# Point mutations in a minibinder against a YbjN domain-containing protein

The starting design was a 70-residue minibinder directed at a YbjN domain-containing protein from Desulfovibrionaceae. All structures and changes in binding described here were computed, not measured.

Target sequence: MTIEQIFQLLQAEGYLPRLDDDGDIVFKAQGRHVFASAQEDDPDFMRFFLDLYIDAGETSKAALLQAANHAQRKLKCVKSMLLRSDEDGFLIRLSVELFTDMATLSRCATRCIDILCTATHSVQKSITNDEQD

Starting binder sequence: GKVTLEELLKRLEKDGYAAIETADGEIYNVYFRKDKLHVAGADGIPVITDDIEKRLKELLKDSNATKFLN

Structure prediction before any mutation:
């Protein structure tokens, strides 16, 4: 699938997509900015993703990685990547990655986006609960 | 702490969506799309309906929802 095909599919599903400076799709869903990308040399592959910045005061690295692992275990197609870890905080990317075609994605795009949003809530609630005595 | 229908409706009116957690730790996304209510659990498979109050009452009764996540 091309980025243009994914863009048109998201429009048909009622989202308001736009292209960012990197050529990825960005759109708003359930109060969040979600990204979609394709891979030109792998036309069967696409992903939905978003990034969370989490302040070091809110969690430990170990607790964050446990929260991310829990989300991956509970939800289909979820991948989490710790992109940056330093003294100030953590940048984690949550994604729903899939091999698909236009027909399958037309049926499943909203489902993939819902799963990504659930994964995000799962990580954020796990960090908040971990701050309890 | 149990989520009430009134609280859920106020959250949906304010934000256009709600994420709720059940007593069992399950998460439901609740939102409007194309003027229909969508309720989606962990598998992301939505229940889509025109009968908004009926579906929300069923969700709150069946899920034993305890708090909002958004």
């Amino acid at each position: 699938m091309t980025i243009e095909q994914i863009f048109q599919l998201l429009q048909a599903e009622g989202y308001l997509p736009r292209l960012d400076d990197d050529g990825d799709i960005v759109f708003k869903a359930q109060g969040r900015h979600v990204f979609a990308s394709a891979q030109e040399d792998d036309p069967d592959f696409m992903r939905f993703f978003l990034d969370l910045y989490i302040d070091a005061g809110e969690t430990s690295k170990a607790a964050l990685l446990q929260a991310a692992n829990h989300a991956q275990r509970k939800l289909k197609c979820v991948k989490s990547m710790l992109l940056r870890s330093d003294e100030d905080g953590f940048l984690i990317r949550l994604s729903v990655e899939l091999f698909t075609d236009m027909a399958t994605l037309s049926r499943c795009a909203t489902r993939c986006i819902d799963i990504l949003c659930t994964a995000t809530h799962s990580v954020q609630k796990s960090i908040t609960n971990d701050e309890q005595d | 702490g149990k989520v009430t229908l009134e609280e859920l409706l106020k959250r949906l009116e304010k934000d256009g969506y709600a994420a709720i957690e059940t007593a069992d730790g399950e998460i439901y996304n609740v939102y409007f799309r194309k003027d229909k209510l969508h309720v989606a659990g962990a598998d992301g498979i939505p229940v889509i309906t025109d009968d908004i109050e009926k579906r929300l009452k069923e969700l709150l009764k069946d899920s034993n929802a305890t708090k909002f996540l958004n």

The binder laid its strands against a target helix bearing R111, D114, T118, H121 and K125. Around this helix it reached target E13, the Q30–G31 loop, K74 and K76. Each mutant was built on the current lead, initially the starting design, and compared with it.

## 1. N29F

Binder N29, on the second strand, rested against target Q30 and hydrogen-bonded to T118 and the D114 backbone. The N29F variant was predicted to bind less tightly than the current lead. It had no reliable pose, perhaps because the rigid ring was too bulky for this site.

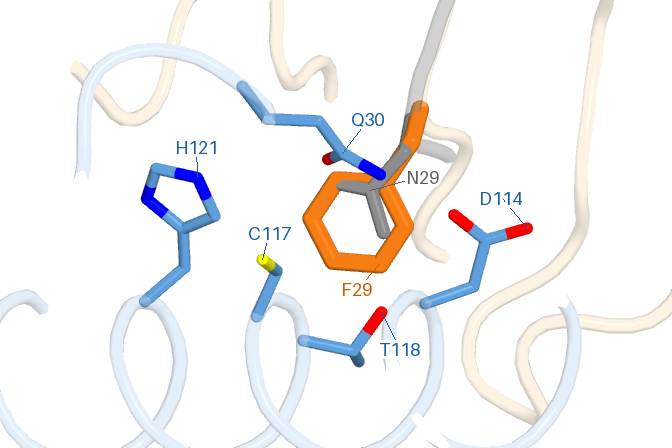
N29F overlaid on the earlier pose near target Q30, D114 and T118, with the old side chain gray, the new one orange and target residues blue. In every panel, a dashed line is a polar contact in that particular model; a bond that most other predictions lack is treated as absent in the text.

## 2. I27V

Binder I27, on the same strand, lay against target T118, H121, S122 and K125. The computed consequence of I27V for complex formation was a loss. Its placement was uncertain, but valine, one carbon smaller, probably covered this stretch of helix less fully.

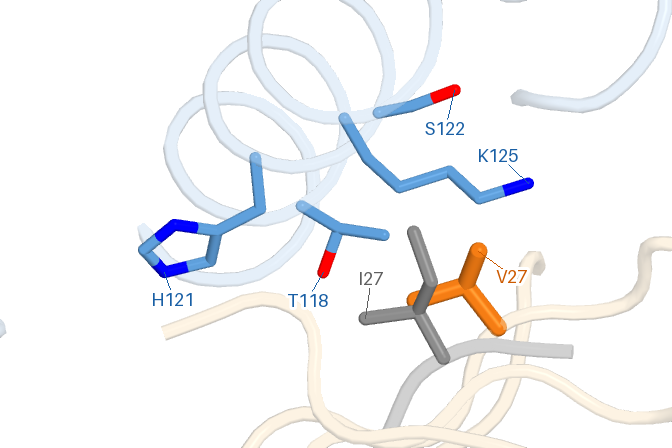
I27V with target T118, H121, S122 and K125.

## 3. Y17S+A40Y+A42F

Binder Y17 covered target Q30 and G31, while on the third strand A40 met target D114 and A42 grazed L75 and I115. Predicted engagement of the target waned, and no dependable pose emerged. Removing the first-strand ring or crowding the alanine sites could each have been responsible.

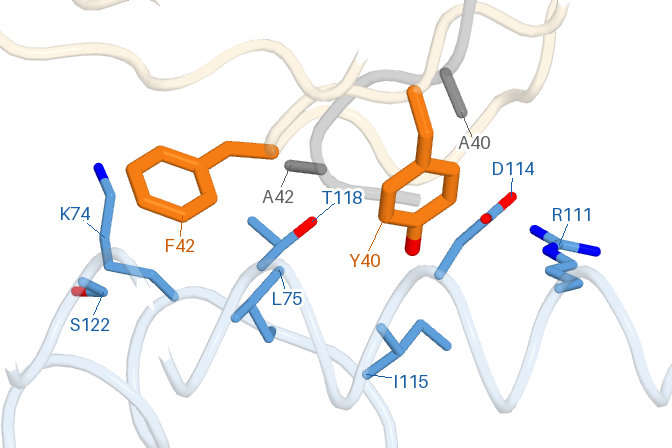
A40Y and A42F near target L75, D114 and I115.

## 4. K34R+L69Y

Binder loop residue K34 brushed target A12, E13 and G14, and L69, near the C terminus, leaned on target H121 and K125. Swapping in K34R+L69Y was expected to leave a weaker binder. With the pose unresolved, neither enlarged side chain could be singled out.

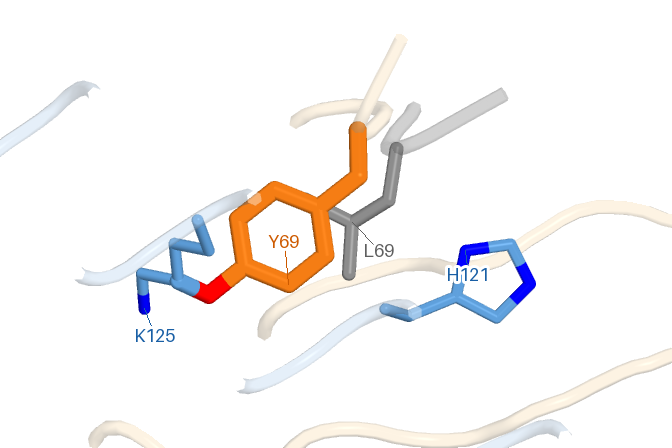
L69Y with target H121 and K125.

## 5. N29L+D43N+D51E

Binder N29 hydrogen-bonded to the target helix, and loop residue D43 formed a salt bridge with target K76 and a backbone hydrogen bond to R111. D51, in the binder's second helix, had no persistent contact. This variant was predicted to bind more tightly and became the current lead.

L29 packed against target C117 and T118. N43 lost the salt bridge but kept the R111 bond, nestled against L75 and K76, and hydrogen-bonded to the K76 backbone. E51 stayed off the interface. Binder K34 gained contact with target G14 and binder H38 a hydrogen bond to target D114, while binder I45 eased off target R111. Nonpolar packing by leucine plausibly helped, although no mutation was isolated.

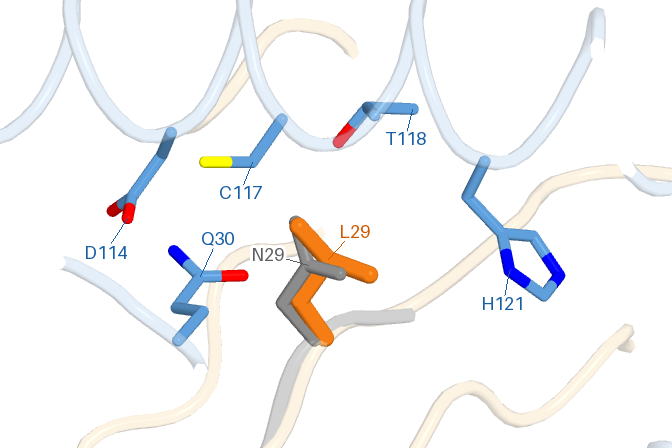
N29L near target D114, C117 and T118.

## 6. R33I

Binder R33, on the second strand, formed a salt bridge and a hydrogen bond to the backbone of target E13. It also touched target Y15 and hydrogen-bonded to T110. For complex formation, R33I meant a large predicted loss. No credible pose was found, probably because isoleucine lacked the reach, charge and hydrogen-bond donors of arginine.

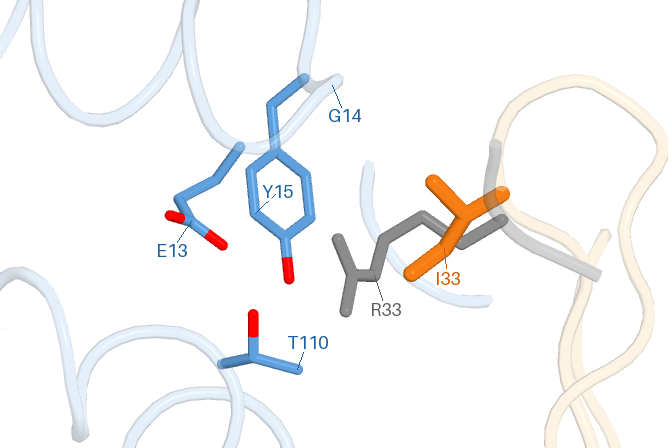
R33I overlaid on the earlier pose near target E13, Y15 and T110.

## 7. Y17F

In the current lead, binder Y17 lay on target Q30 and hydrogen-bonded to R32. Modelled engagement by the Y17F variant waned sharply, leaving the pose in doubt. The missing hydroxyl evidently mattered, though the R32 bond, absent from the starting design, may not have been the reason.

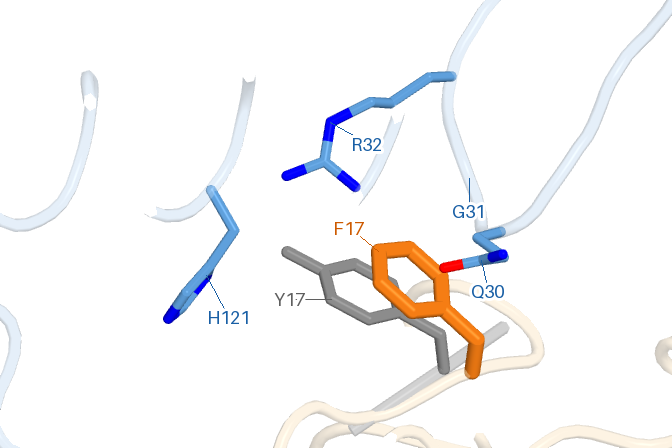
Y17F overlaid on the earlier pose near target Q30, G31 and R32.

## 8. V3G

Binder V3 sat in the N-terminal loop without lasting target contact. Swapping in glycine gave a much stronger predicted binder, which became the current lead. G3 made no steady contact either, so the contacts did not explain the gain.

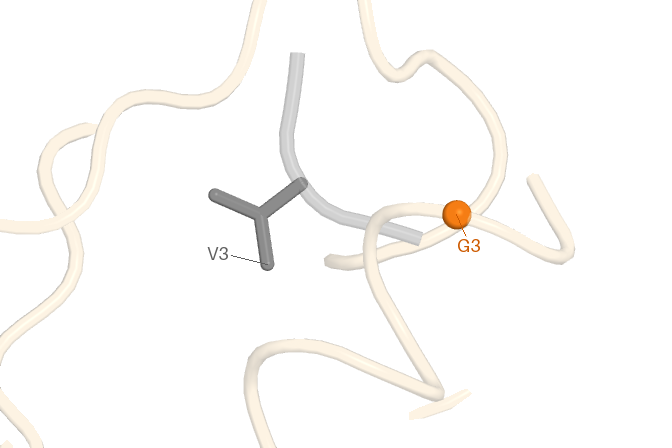
V3G with the old binder overlaid on the new pose and no target residue close enough to draw.

## 9. Y31F+L69M

Binder Y31, on the second strand, packed against target Q30 and D114 and hydrogen-bonded to D114. Binder L69 rested on target H121 and K125. The variant was predicted to bind far less tightly and could not be placed reliably. Losing the hydroxyl that paired with the aspartate was a likely cause, but methionine may have contributed.

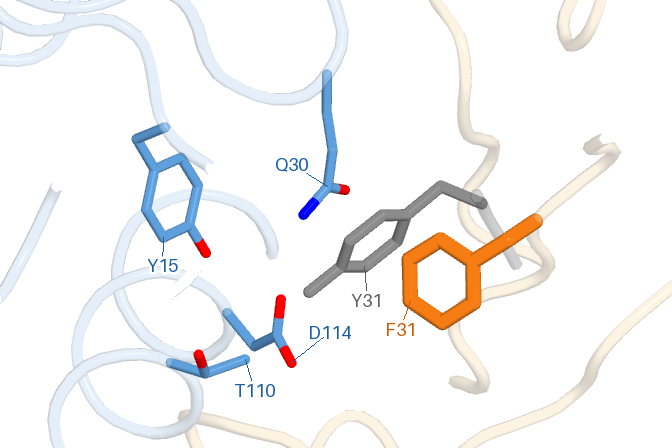
Y31F overlaid on the earlier pose near target Q30 and D114.

## 10. R33I

R33I was next made in the lead carrying G3, where binder R33 still paired with target E13 and touched T110. The computed effect on complex formation was again a large loss, with no trustworthy pose. The repeat supported a need for a long, positive side chain opposite the glutamate.

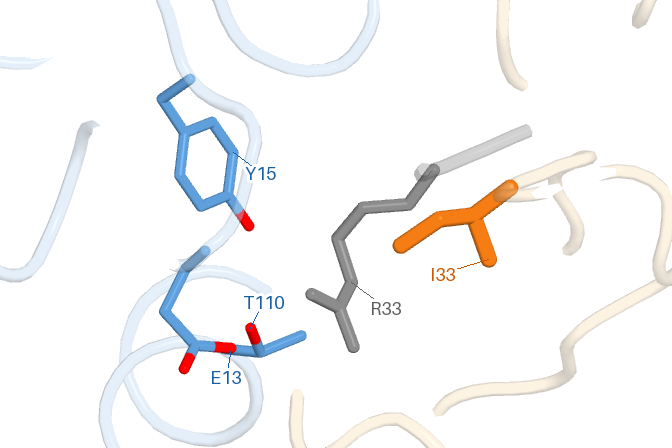
R33I overlaid on the earlier pose beside target E13, Y15 and T110.

## 11. A40I+N43L

Binder A40 abutted target D114. Binder N43 hydrogen-bonded to the backbone of target K74 and K76, touched L75 and bonded to R111 through its own backbone. Predicted engagement fell steeply, and the pose was uncertain. Leucine could not supply side-chain hydrogen bonds, and isoleucine may have crowded the aspartate, but their effects were not separated.

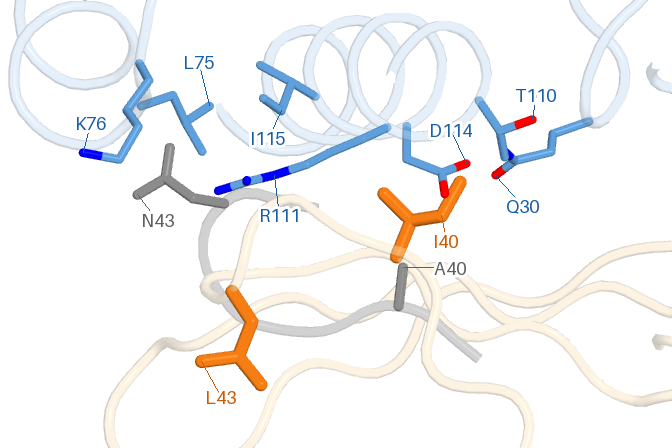
A40I and N43L overlaid on the earlier pose near target K76, R111 and D114.

## 12. L69F

Binder L69 spanned target H121 and K125. Swapping in phenylalanine was expected to weaken the binder. F69 kept K125 but lost H121, although binder L29 gained contact with target C117. The flat ring probably fitted this spot less well than leucine.

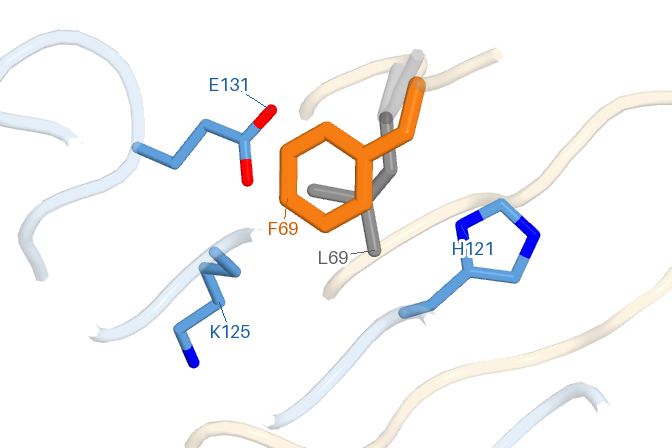
L69F with target H121, K125 and E131.

## 13. I27M+N43A+L69F

Binder I27 contacted target T118, H121 and S122, binder N43 held the target's K74–K76 segment, and binder L69 met target H121 and K125. The variant was predicted to bind far less tightly and lacked a reliable pose. L69F alone had cost less, suggesting further harm from the flexible methionine, the missing amide, or both.

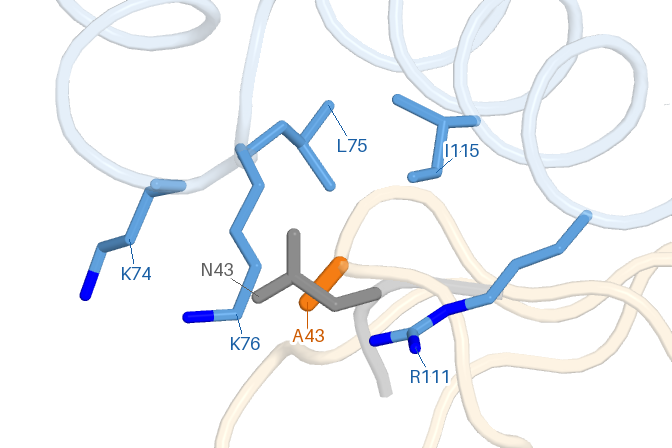
N43A overlaid on the earlier pose near target K74, K76 and R111.

## 14. I45L

Binder I45, on the fourth strand, only skimmed target R111. The consequence of I45L was a large predicted loss in complex formation. L45 actually packed more closely on R111, so the contacts did not account for the result. Isoleucine's β-branched shape may have supported the strand better.

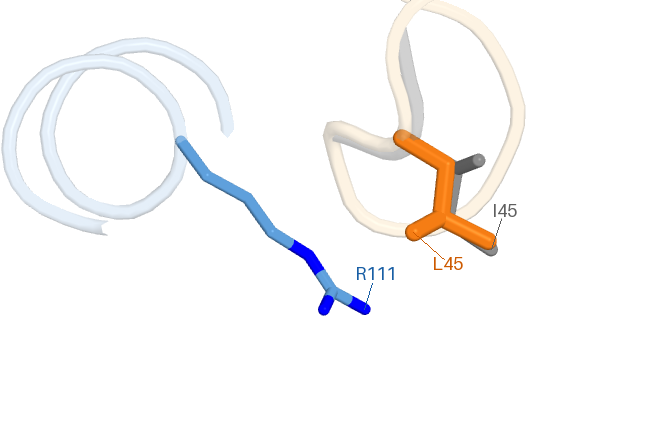
I45L beside target R111.

## 15. Y17F

Y17F was also made in the lead carrying G3, where binder Y17 covered target Q30 and G31 without a steady hydrogen bond. Computed engagement again dropped sharply, with no convincing pose. Tyrosine was thus preferred with or without the R32 bond, for reasons the contacts did not reveal.

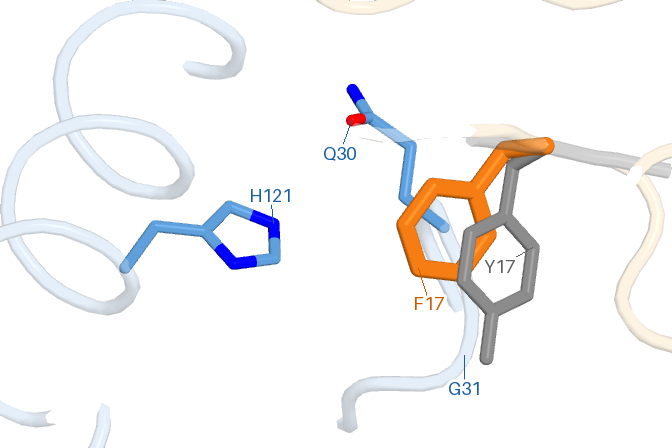
Y17F overlaid on the earlier pose near target Q30, G31 and H121.

## 16. L29I+N43V+L69I

Binder L29 now lay against target D114, binder N43 hydrogen-bonded to the backbone of target K74 and K76, and binder L69 touched target H121 and K125. Swapping in all three mutations left a much weaker predicted binder of uncertain pose. Altered branching at either leucine site or loss of the amide could have been the cause.

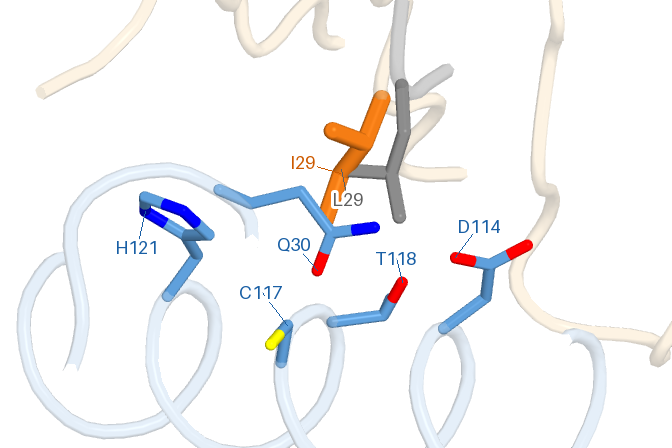
L29I near target D114, C117 and T118.

## 17. N43D

Binder N43 was a neutral amide against target K74, L75, K76 and R111, and N43D restored the starting residue. The variant was predicted to bind more tightly and became the current lead.

D43 gave up the K74 and L75 contacts but kept its hydrogen bonds with K76 and R111 and formed salt bridges with both. Negative charge probably suited this basic patch, which suggested that mutant 5 had improved despite D43N.

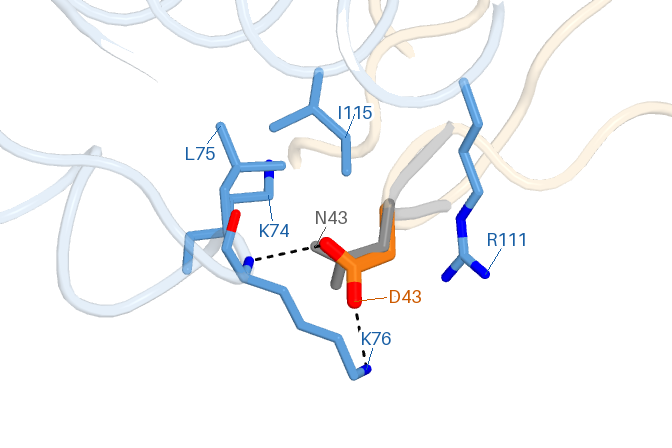
N43D near target K74, K76 and R111.

## 18. A23S+H38Y

Binder loop residue A23 had no persistent contact, whereas H38, on the third strand, hydrogen-bonded to target D114. The predicted consequence for complex formation was a gain, and both mutations were carried forward. Neither S23 nor Y38 held a steady contact, although binder R33 gained packing against target E13. The histidine bond appeared dispensable, but the source of the gain was unclear.

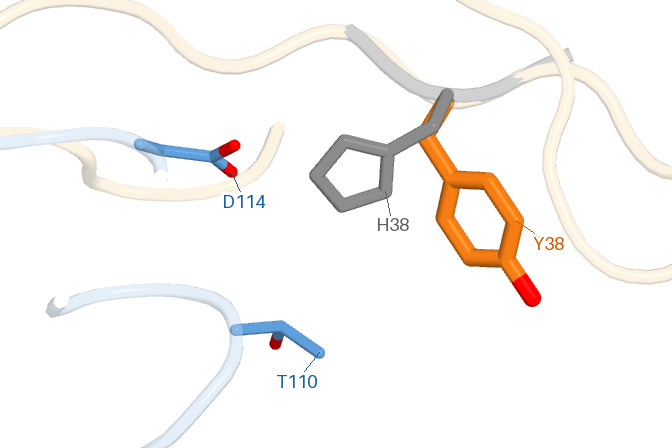
H38Y near target T110 and D114.

## The final design and what the target favors

Mutant 18 was the best design overall, carrying V3G+A23S+N29L+H38Y+D51E relative to the start. It was predicted to bind far better than the starting design, with a confidently modelled interface.

Final binder sequence: GKGTLEELLKRLEKDGYAAIETSDGEIYLVYFRKDKLYVAGADGIPVITDEIEKRLKELLKDSNATKFLN

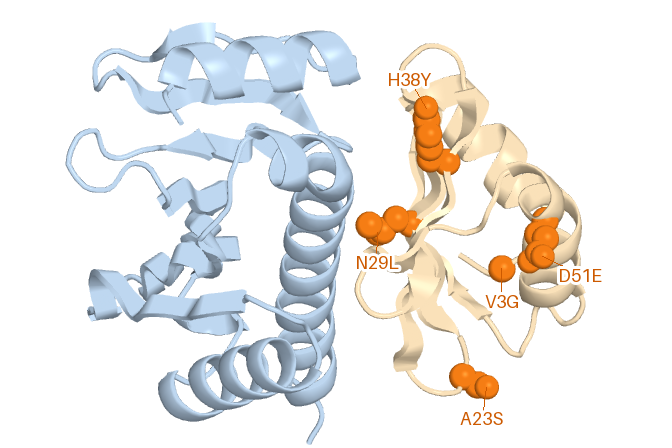
The final complex, with the target pale blue, the binder pale orange and side chains that differ from the start shown as orange spheres.

The predictions favored aliphatic side chains of closely matched shape along the target helix: binder I27 on target T118, H121 and S122, binder L69 on target H121 and K125, and binder L29 by target D114. Small alanine at binder position 40 also appeared suitable, although the evidence for both A40 and L29 came from combined mutations.

Around this patch, they favored complementary charge, with binder R33 opposite target E13 and binder D43 against target K76 and R111. Binder E21 and E26 also paired with target K125 and K74 but were never varied. Tyrosine was preferred at binder position 17, over target Q30 and G31, and probably at 31, beside target D114. Binder G3 and I45 were favored for reasons not evident at the interface.

The predictions argued against aromatic rings at binder positions 29 and 69, shortening I27, removing the Y17 hydroxyl, replacing I45 with leucine, and neutralizing R33 or D43.